Shaping a minibinder against a flavodoxin domain

The target is a flavodoxin domain-containing protein from Cytophagia, and the sequence used here may be just one domain of it.

Target sequence: MKTLIAYCSRHGSAEKIAHLLYLEIEHGPVRLLDLSHESFPENLQGYDQVIIGGSIHFGQIQSSVKKFCNHFSPELMNKRLGLFMCYMMEDKAQEEFENAFPEDLRNHADALGYFGGELLIDKMNFLEKFIVKKLMQENEPIFNLDEVEVDSFINKMNL

The starting design is a helical minibinder of 64 residues: SIKEIMRRPANAGLLFLVRSFNGTTDPRTRRAASRGARELLKIAIRRDLNPDPRIYRAAMDILP

In silico complex, binder last:
Amino acid sequence: MKTLIAYCSRHGSAEKIAHLLYLEIEHGPVRLLDLSHESFPENLQGYDQVIIGGSIHFGQIQSSVKKFCNHFSPELMNKRLGLFMCYMMEDKAQEEFENAFPEDLRNHADALGYFGGELLIDKMNFLEKFIVKKLMQENEPIFNLDEVEVDSFINKMNL
Amino acid sequence: SIKEIMRRPANAGLLFLVRSFNGTTDPRTRRAASRGARELLKIAIRRDLNPDPRIYRAAMDILP
């Protein structure tokens, strides 16, 4: 089984998750594709399985993730498919997931992953930064991995 | 913290595995180092240990 993991990451949370999934796949070749820095492949021929993910910023997943999904949608419908996102501390994760991925891909996917929050300290105003730094370790981004969701995703994808 | 205490052994372990991989041409030793690095990287990510970025990248580079 040959796997492609396509991801876009701003502060490293989606990258850490993509790397974790890469490390958990022990059977067959796996390619990581960083959509922030790499061009799309010509096609998805040769991949049996595709995992796509990113992070939510202001209610939206990165545009490169959306472009990848739209560009390869017909091919993706014939693959084992996993979709994941990292979200900020927001109550609307399901709505954001539905905005991020087209309905046909979501219905087709073998696993949908909601892998926890990403705190974007660099985008906070001065008062927000002050509050967060008093409550948490200074200058350390929060990687709040939902391990139960990750393990469920791994099992559903049979990785 | 527990994370800080565990970061040093994680860095040391990953660096040892990278050096073992790069210091030999023996396929068995390289595969063992690769496998060790894989397992330690999974732990580091799941426990949010944040090993040294250069050591992390070097460990990722010795994976098959």
């Amino acid at each position: 089984m040959k796997t492609l993991i396509a991801y876009c990451s701003r502060h490293g949370s989606a990258e850490k998750i993509a790397h974790l999934l890469y490390l958990e796949i022990e059977h067959g070749p796996v390619r990581l594709l960083d959509l922030s820095h790499e061009s799309f492949p010509e096609n998805l021929q040769g991949y049996d399985q595709v995992i796509i993910g990113g992070s939510i910023h202001f209610g939206q997943i990165q545009s490169s993730v959306k472009k990848f999904c739209n560009h390869f949608s017909p091919e993706l419908m014939n693959k084992r498919l996993g979709l994941f996102m990292c979200y900020m501390m927001e109550d609307k994760a399901q709505e954001e997931f539905e905005n991020a991925f087209p309905e046909d891909l979501r219905n087709h996917a073998d696993a949908l992953g909601y892998f926890g929050g990403e705190l974007l300290i660099d985008k906070m105003n001065f008062l927000e930064k002050f509050i967060v730094k008093k409550l948490m370790q200074e200058n350390e981004p929060i990687f709040n991995l939902d391990e139960v969701e990750v393990d469920s995703f791994i099992n559903k994808m049979n990785l | 913290s527990i994370k800080e205490i565990m970061r040093r052994p994680a860095n040391a372990g990953l660096l040892f595995l990278v050096r073992s991989f790069n210091g030999t041409t023996d396929p068995r030793t390289r595969r063992a180092a690769s496998r060790g690095a894989r397992e330690l990287l999974k732990i580091a990510i799941r426990r949010d240990l944040n090993p040294d970025p250069r050591i992390y990248r070097a460990a990722m580079d010795i994976l098959p």

The site centers on a target helix that displays Lys16, His19, Leu20, Tyr22 and Leu23. Next to this partly hydrophobic face lie the target's acidic Glu24, Glu26, Glu147 and Asp151, while Phe143 sits near the Lys16 end. The binder covers the site with its second and third helices, the loop between them and its tail.

Every structure and effect described here is computed, with outcomes reflecting how a model rates the predicted interface, and nothing is measured. Each candidate is built from the running best and compared with it. Substituted residues always belong to the binder.

1. The substitution is Met60 to Phe, in the third helix, where methionine rests against the target's His19 and Tyr22. Predicted binding is improved, and this becomes the running best. Phe60 keeps both partners and also reaches target Leu23, so fuller coverage of the hydrophobic face is the likely benefit. Elsewhere, binder Arg38 gains contact with target Glu26, while binder Leu63 stops packing against target Tyr22.

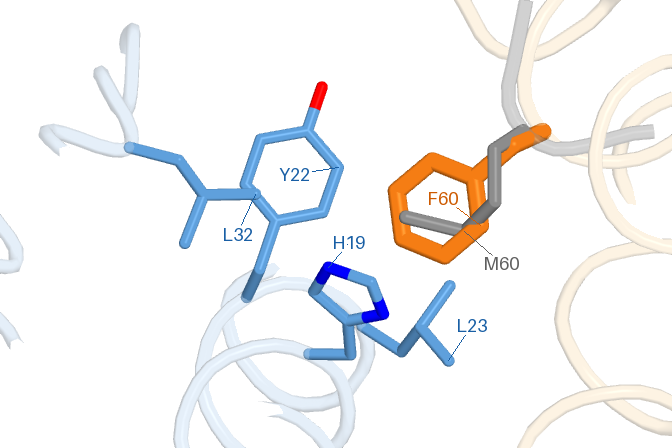
Met60 to Phe beside target His19, Tyr22, Leu23 and Leu32, with the old side chain gray, the new one orange and target residues blue. These views use one predicted model apiece and draw its polar contacts as dashes; the text follows the consensus of the predictions, so the two can differ.

2. This candidate pairs Arg38 to Glu with Leu41 to Gln in the second helix. Both original residues lie against target Leu23, and the arginine also hydrogen bonds to its backbone and touches target Glu26. Predicted affinity decreases sharply, and the model cannot place the binder reliably. A negative charge near acidic residues and a polar group against leucine are both plausible costs.

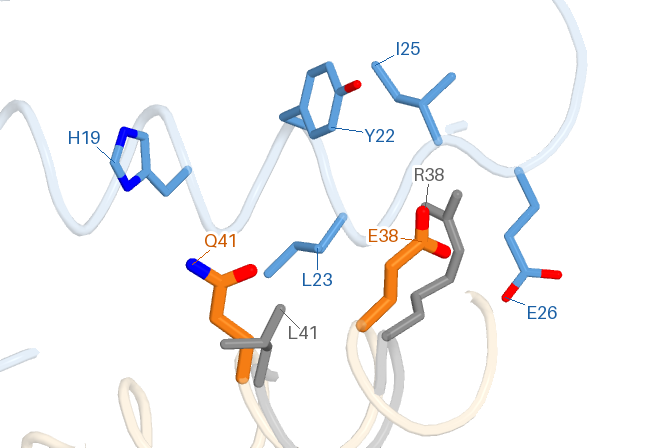
Arg38 to Glu and Leu41 to Gln, with target His19, Tyr22, Leu23 and Glu26.

3. Next come Lys42 to Phe and Asp48 to Glu. In the second helix, Lys42 lies along target Leu20 and Leu23 and forms salt bridges with Glu24 and Glu26. Asp48, in the following loop, pairs with target Lys16 and touches Phe143. The candidate falls far behind in the prediction, with no dependable bound arrangement. Losing the lysine's charge may matter, though the longer acid at position 48 could contribute.

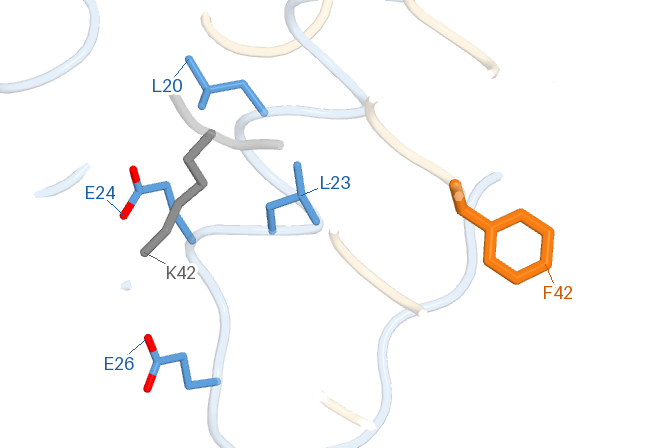
Lys42 to Phe, with target Leu20, Leu23, Glu24 and Glu26.

4. Here the substitutions are Glu39 to Val, Lys42 to Glu, Asp48 to Glu and Phe60 to Thr. Glu39 sits near the like-charged target Glu26, Lys42 and Asp48 make their salt bridges, and Phe60 covers target His19, Tyr22 and Leu23. The combination badly underperforms in silico and has no settled placement. Reversing the charge at 42 and shrinking the side chain at 60 are suspects, but their effects cannot be separated.

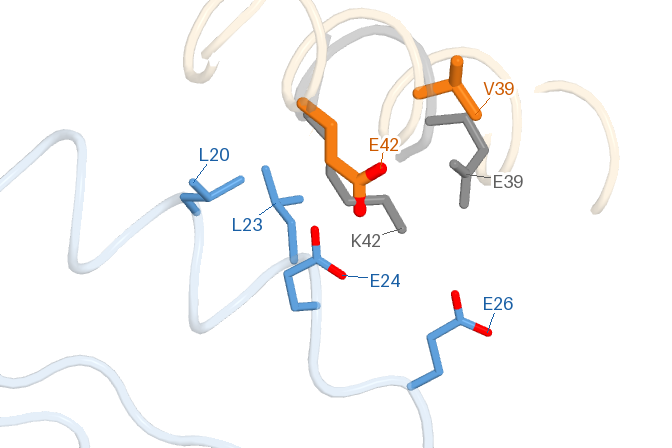
Lys42 to Glu and Glu39 to Val, with target Leu20, Leu23, Glu24 and Glu26.

5. Glu39 to Asp shortens the acid near target Glu26, and Pro64 to Arg replaces a terminal residue that only grazes target Tyr22. Predicted affinity increases, so both are carried forward. Asp39 has no persistent target contact, and Arg64 still only brushes Tyr22. Reduced repulsion or a more positive tail might help, but the contacts offer no firm explanation.

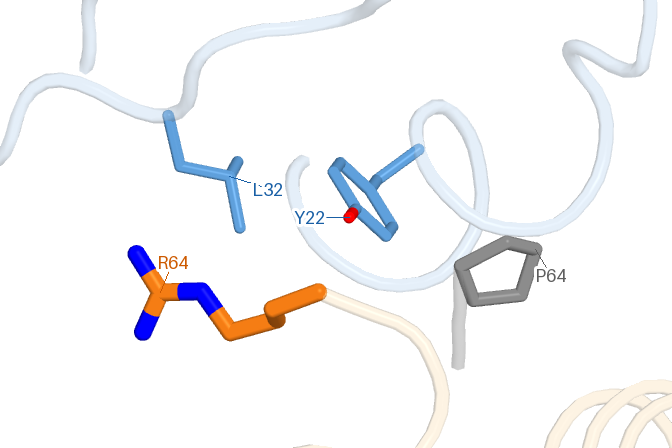
Pro64 to Arg, with target Tyr22 and Leu32.

6. Asp48 to Trp puts a large aromatic group in place of the loop residue that pairs with target Lys16 and touches Phe143. Predicted binding is greatly reduced, and the binder's position becomes uncertain. The salt bridge is necessarily lost, and in this sequence the ring apparently fails to make up for it.

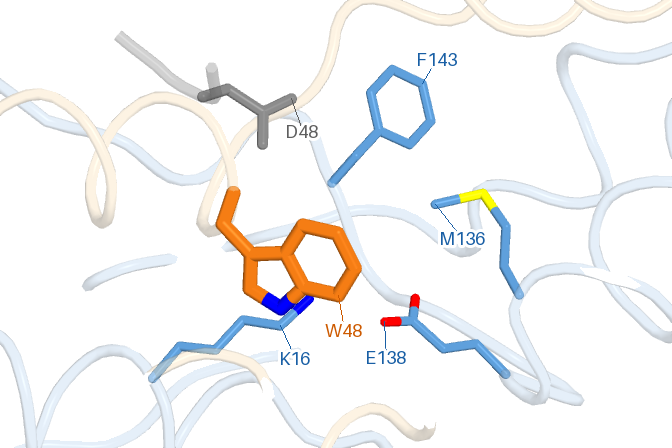
Asp48 to Trp, with target Lys16, Met136, Glu138 and Phe143.

7. The substitution Leu63 to Phe alters the tail, where the leucine's backbone hydrogen bonds to target Tyr22. This candidate comes out far behind in the prediction. No trustworthy complex emerges, so the cause is unclear, although the ring may disturb how this version of the tail lies.

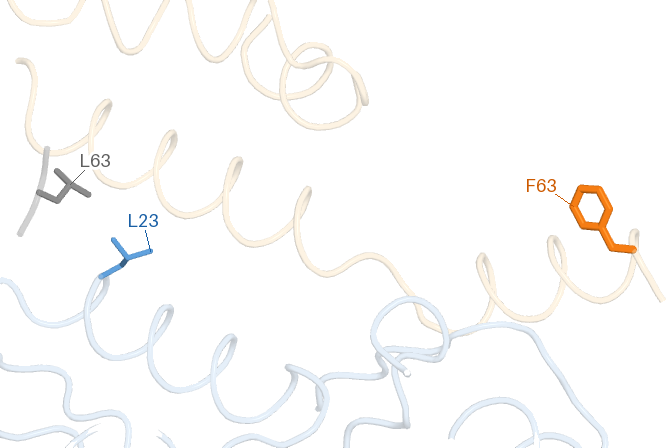
Leu63 to Phe, with target Leu23.

8. Lys42 to Arg is combined with Ile45 to Lys. Lys42 pairs with target Glu24 and Glu26, while Ile45, a helical turn away, nestles against target Lys16, His19 and Leu20. Predicted affinity drops steeply, with no reliable docking. Burying a positive charge beside target Lys16 seems costly, but arginine's different shape could also be at fault.

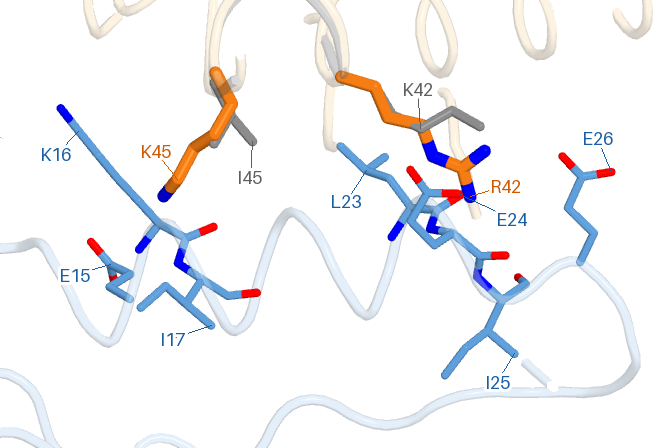
Lys42 to Arg and Ile45 to Lys, with target Lys16, Leu23, Glu24 and Glu26.

9. Leu63 to Trp returns to the tail residue whose backbone bonds to target Tyr22. In silico, the candidate underperforms by a wide margin, and the model is unsure where it sits. As with phenylalanine, added bulk seems poorly accommodated among the present neighbors, though there are no contacts to confirm this.

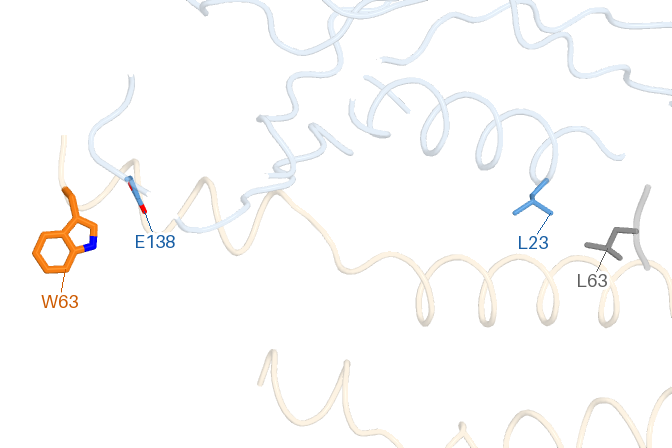
Leu63 to Trp, with target Leu23 and Glu138.

10. Arg46 to Ile changes a second-helix residue that leans on target Leu20 and forms salt bridges with Glu24, Glu147 and Asp151. Predicted binding is severely reduced, leaving no convincing placement. Isoleucine is hydrophobic enough to suit leucine, but it is short and uncharged. Since this is the only substitution, the acidic cluster probably needs the arginine's charge and reach.

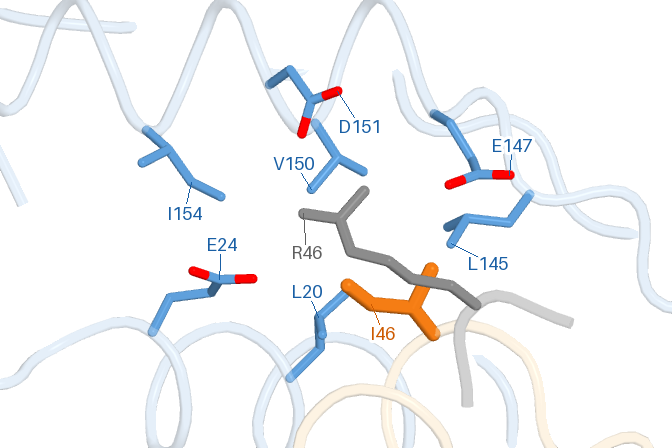
Arg46 to Ile, with target Leu20, Glu24, Glu147 and Asp151.

11. This candidate carries Lys42 to Asn and Phe60 to Leu. The lysine spans target Leu20, Leu23, Glu24 and Glu26, and the phenylalanine now touches target His19, Tyr22, Leu23 and Leu32. The pair lands well behind in the prediction, without a clear binding arrangement. Leucine preserves hydrophobic character, whereas asparagine loses both length and charge, making position 42 the likelier but unproven cause.

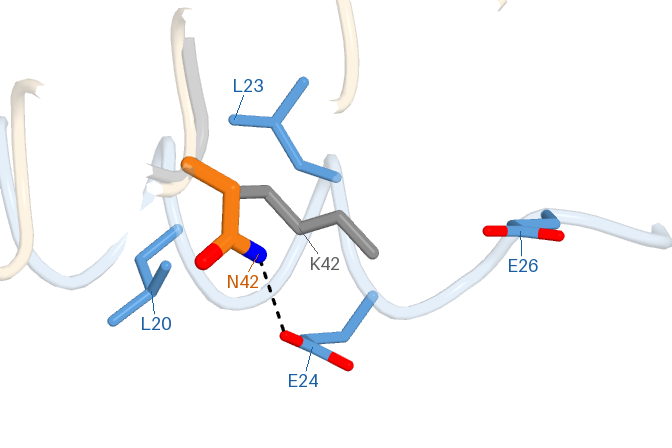
Lys42 to Asn, with target Leu20, Leu23, Glu24 and Glu26.

12. Arg38 to Leu, Lys42 to Ile, Ile45 to Val and Asp48 to Ala arrive together. The original residues run along the target helix, from Arg38's bond with the Leu23 backbone, past Lys42 and Ile45 on Leu20, to Asp48's pairing with Lys16. Predicted affinity decreases greatly, and no reliable complex is found. Stripping out so many polar interactions probably outweighs any hydrophobic gain.

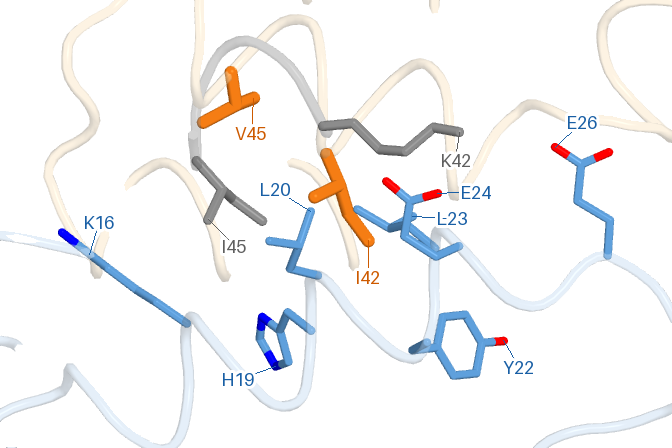
Lys42 to Ile and Ile45 to Val, with target Lys16, His19, Leu20, Leu23, Glu24 and Glu26.

13. Thr29 to Val accompanies Asp48 to Trp. Thr29, in the second helix, has no lasting target contact, while Asp48 meets target Lys16 and Phe143. The candidate outperforms the running best in silico and replaces it. Trp48 packs against target Ser13, Lys16, Ile17 and Leu145, plausibly trading a salt bridge for broader burial. Val29 stays off the interface, yet it is the only difference from candidate 6. Contacts do not explain that rescue, which may reflect an effect on the binder's own structure.

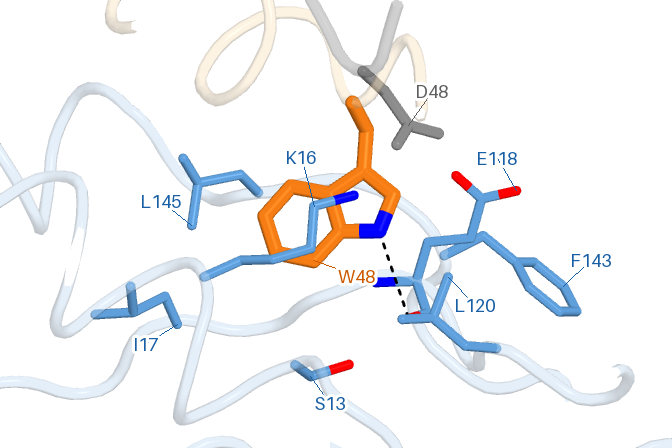
Asp48 to Trp, with target Ser13, Lys16, Ile17, Phe143 and Leu145.

14. The substitutions are Pro9 to Leu, Asp39 to Glu, Phe60 to Leu and Leu63 to Trp. Pro9, in the first helix, and Asp39 make no consistent target contact. Phe60 covers target His19, Tyr22, Leu23 and Leu32, and Leu63 only skims Tyr22 and Leu23. Predicted binding is improved, and all are kept. Leu9 and Glu39 do not engage the target. Leu60 retains its partners except Leu32, while Trp63 packs against target Tyr22, Leu23 and Glu26. Binder Arg38 gains a hydrogen bond to the target backbone at Glu24, and binder Arg64 does so at Tyr22 and Ile25. The smaller residue at 60 may let the tail settle in a way it cannot in candidate 9, but no single substitution can take the credit.

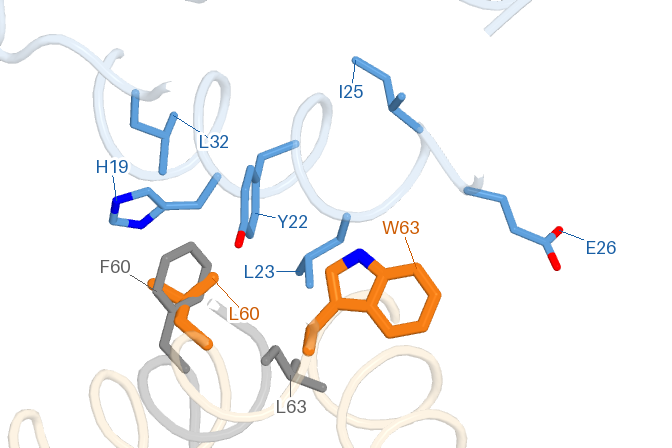
Phe60 to Leu and Leu63 to Trp, with target His19, Tyr22, Leu23, Glu26 and Leu32.

15. Arg38 to Glu now appears alone. The arginine hydrogen bonds to the backbone of target Leu23 and Glu24 and packs against Leu23 and Glu26. Predicted affinity falls substantially. Glu38 hardly reaches Leu23, and binder Trp63 loses contact with target Glu26. Glutamate cannot donate those hydrogen bonds and is likely repelled by the nearby acids.

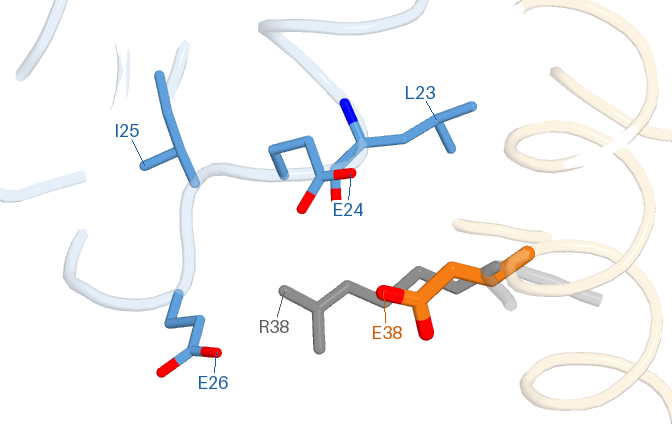
Arg38 to Glu, with target Leu23, Glu24, Ile25 and Glu26.

16. Leu60 to Phe comes with Arg64 to Pro. Leu60 touches target His19, Tyr22 and Leu23, while Arg64 bonds to the backbone of target Tyr22, Ile25 and Glu26 and rests on Tyr22 and Val30. The prediction puts this candidate far behind. Phe60 keeps the leucine's partners, but Pro64 loses hold of the target. Binder Arg38, Tyr56 and Trp63 also lose interactions with target Glu24, His19 and Tyr22, respectively. An unanchored tail is a likely cause, though crowding by Phe60 may contribute.

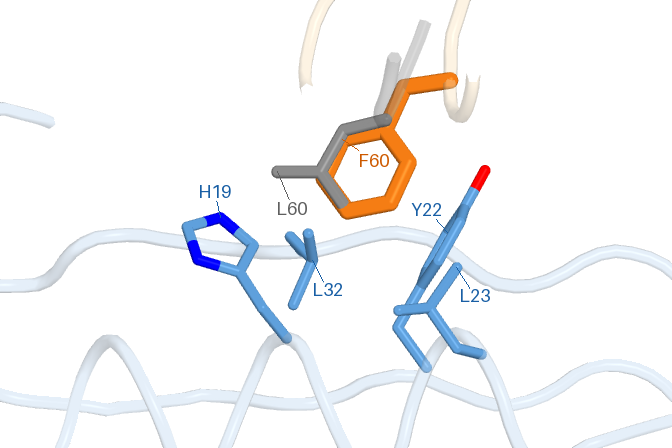
Leu60 to Phe, with target His19, Tyr22, Leu23 and Leu32.

17. Arg38 to Leu is paired with Ile45 to Phe. Arg38 grips the target backbone at Leu23 and Glu24, and Ile45 fits against target Lys16, His19 and Leu20. Predicted binding is strongly reduced, and the model settles on no credible arrangement. Lost hydrogen bonds at 38, excess bulk at 45, or both could be responsible.

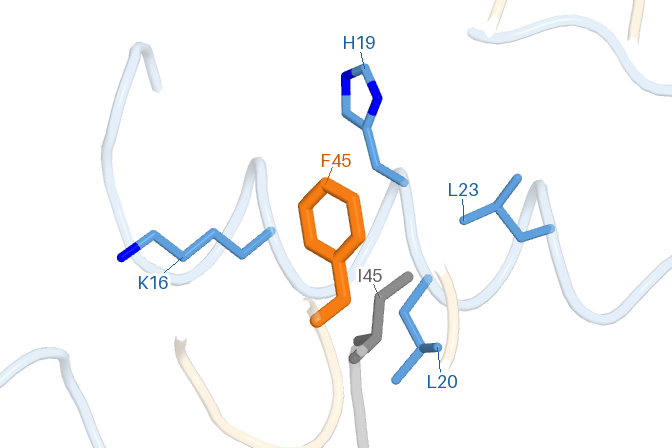
Ile45 to Phe, with target Lys16, His19, Leu20 and Leu23.

The best design overall is candidate 14, which comes out far ahead of the start in the prediction and has a confidently modelled interface. Its net substitutions are Pro9 to Leu, Thr29 to Val, Asp48 to Trp, Met60 to Leu, Leu63 to Trp and Pro64 to Arg.

Final sequence: SIKEIMRRLANAGLLFLVRSFNGTTDPRVRRAASRGARELLKIAIRRWLNPDPRIYRAALDIWR

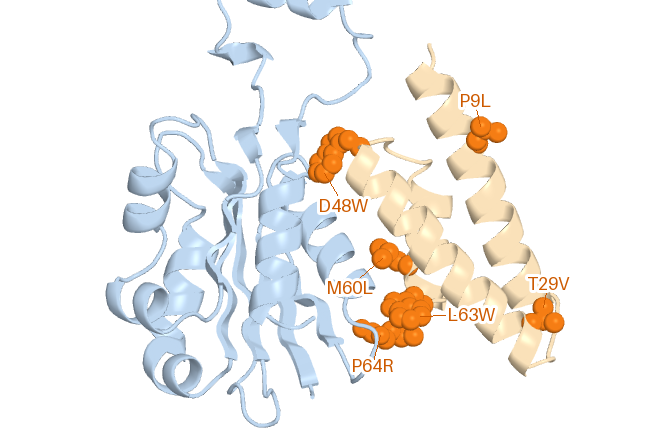
The final complex, with the target pale blue, the binder pale orange and side chains that differ from the start shown as orange spheres.

For this target, the predictions favor a hydrophobic center bordered by long, positive side chains. Binder Leu41, Ile45 and Leu60 cover the target helix from Lys16 to Leu23, while binder Asn50 and Tyr56 hydrogen bond to target Lys16 and His19. On the acidic flank, binder Arg46 pairs with target Glu24, Glu147 and Asp151, binder Lys42 with Glu24, and binder Arg35 with Glu26. Binder Arg38 and Arg64 donate hydrogen bonds to the target backbone where the helix ends.

The predictions disfavor an acid at binder position 38 and a short hydrophobic residue at 46, each tested alone. Replacing Lys42 or Ile45 also fares poorly, though always alongside other substitutions. Tryptophan is favored at both edges, at 48 near target Phe143 and Leu145 and at 63 against target Tyr22 and Leu23, but only in context. Each fares badly when introduced alone, so the predictions support keeping them with their accompanying substitutions, including those that never touch the target.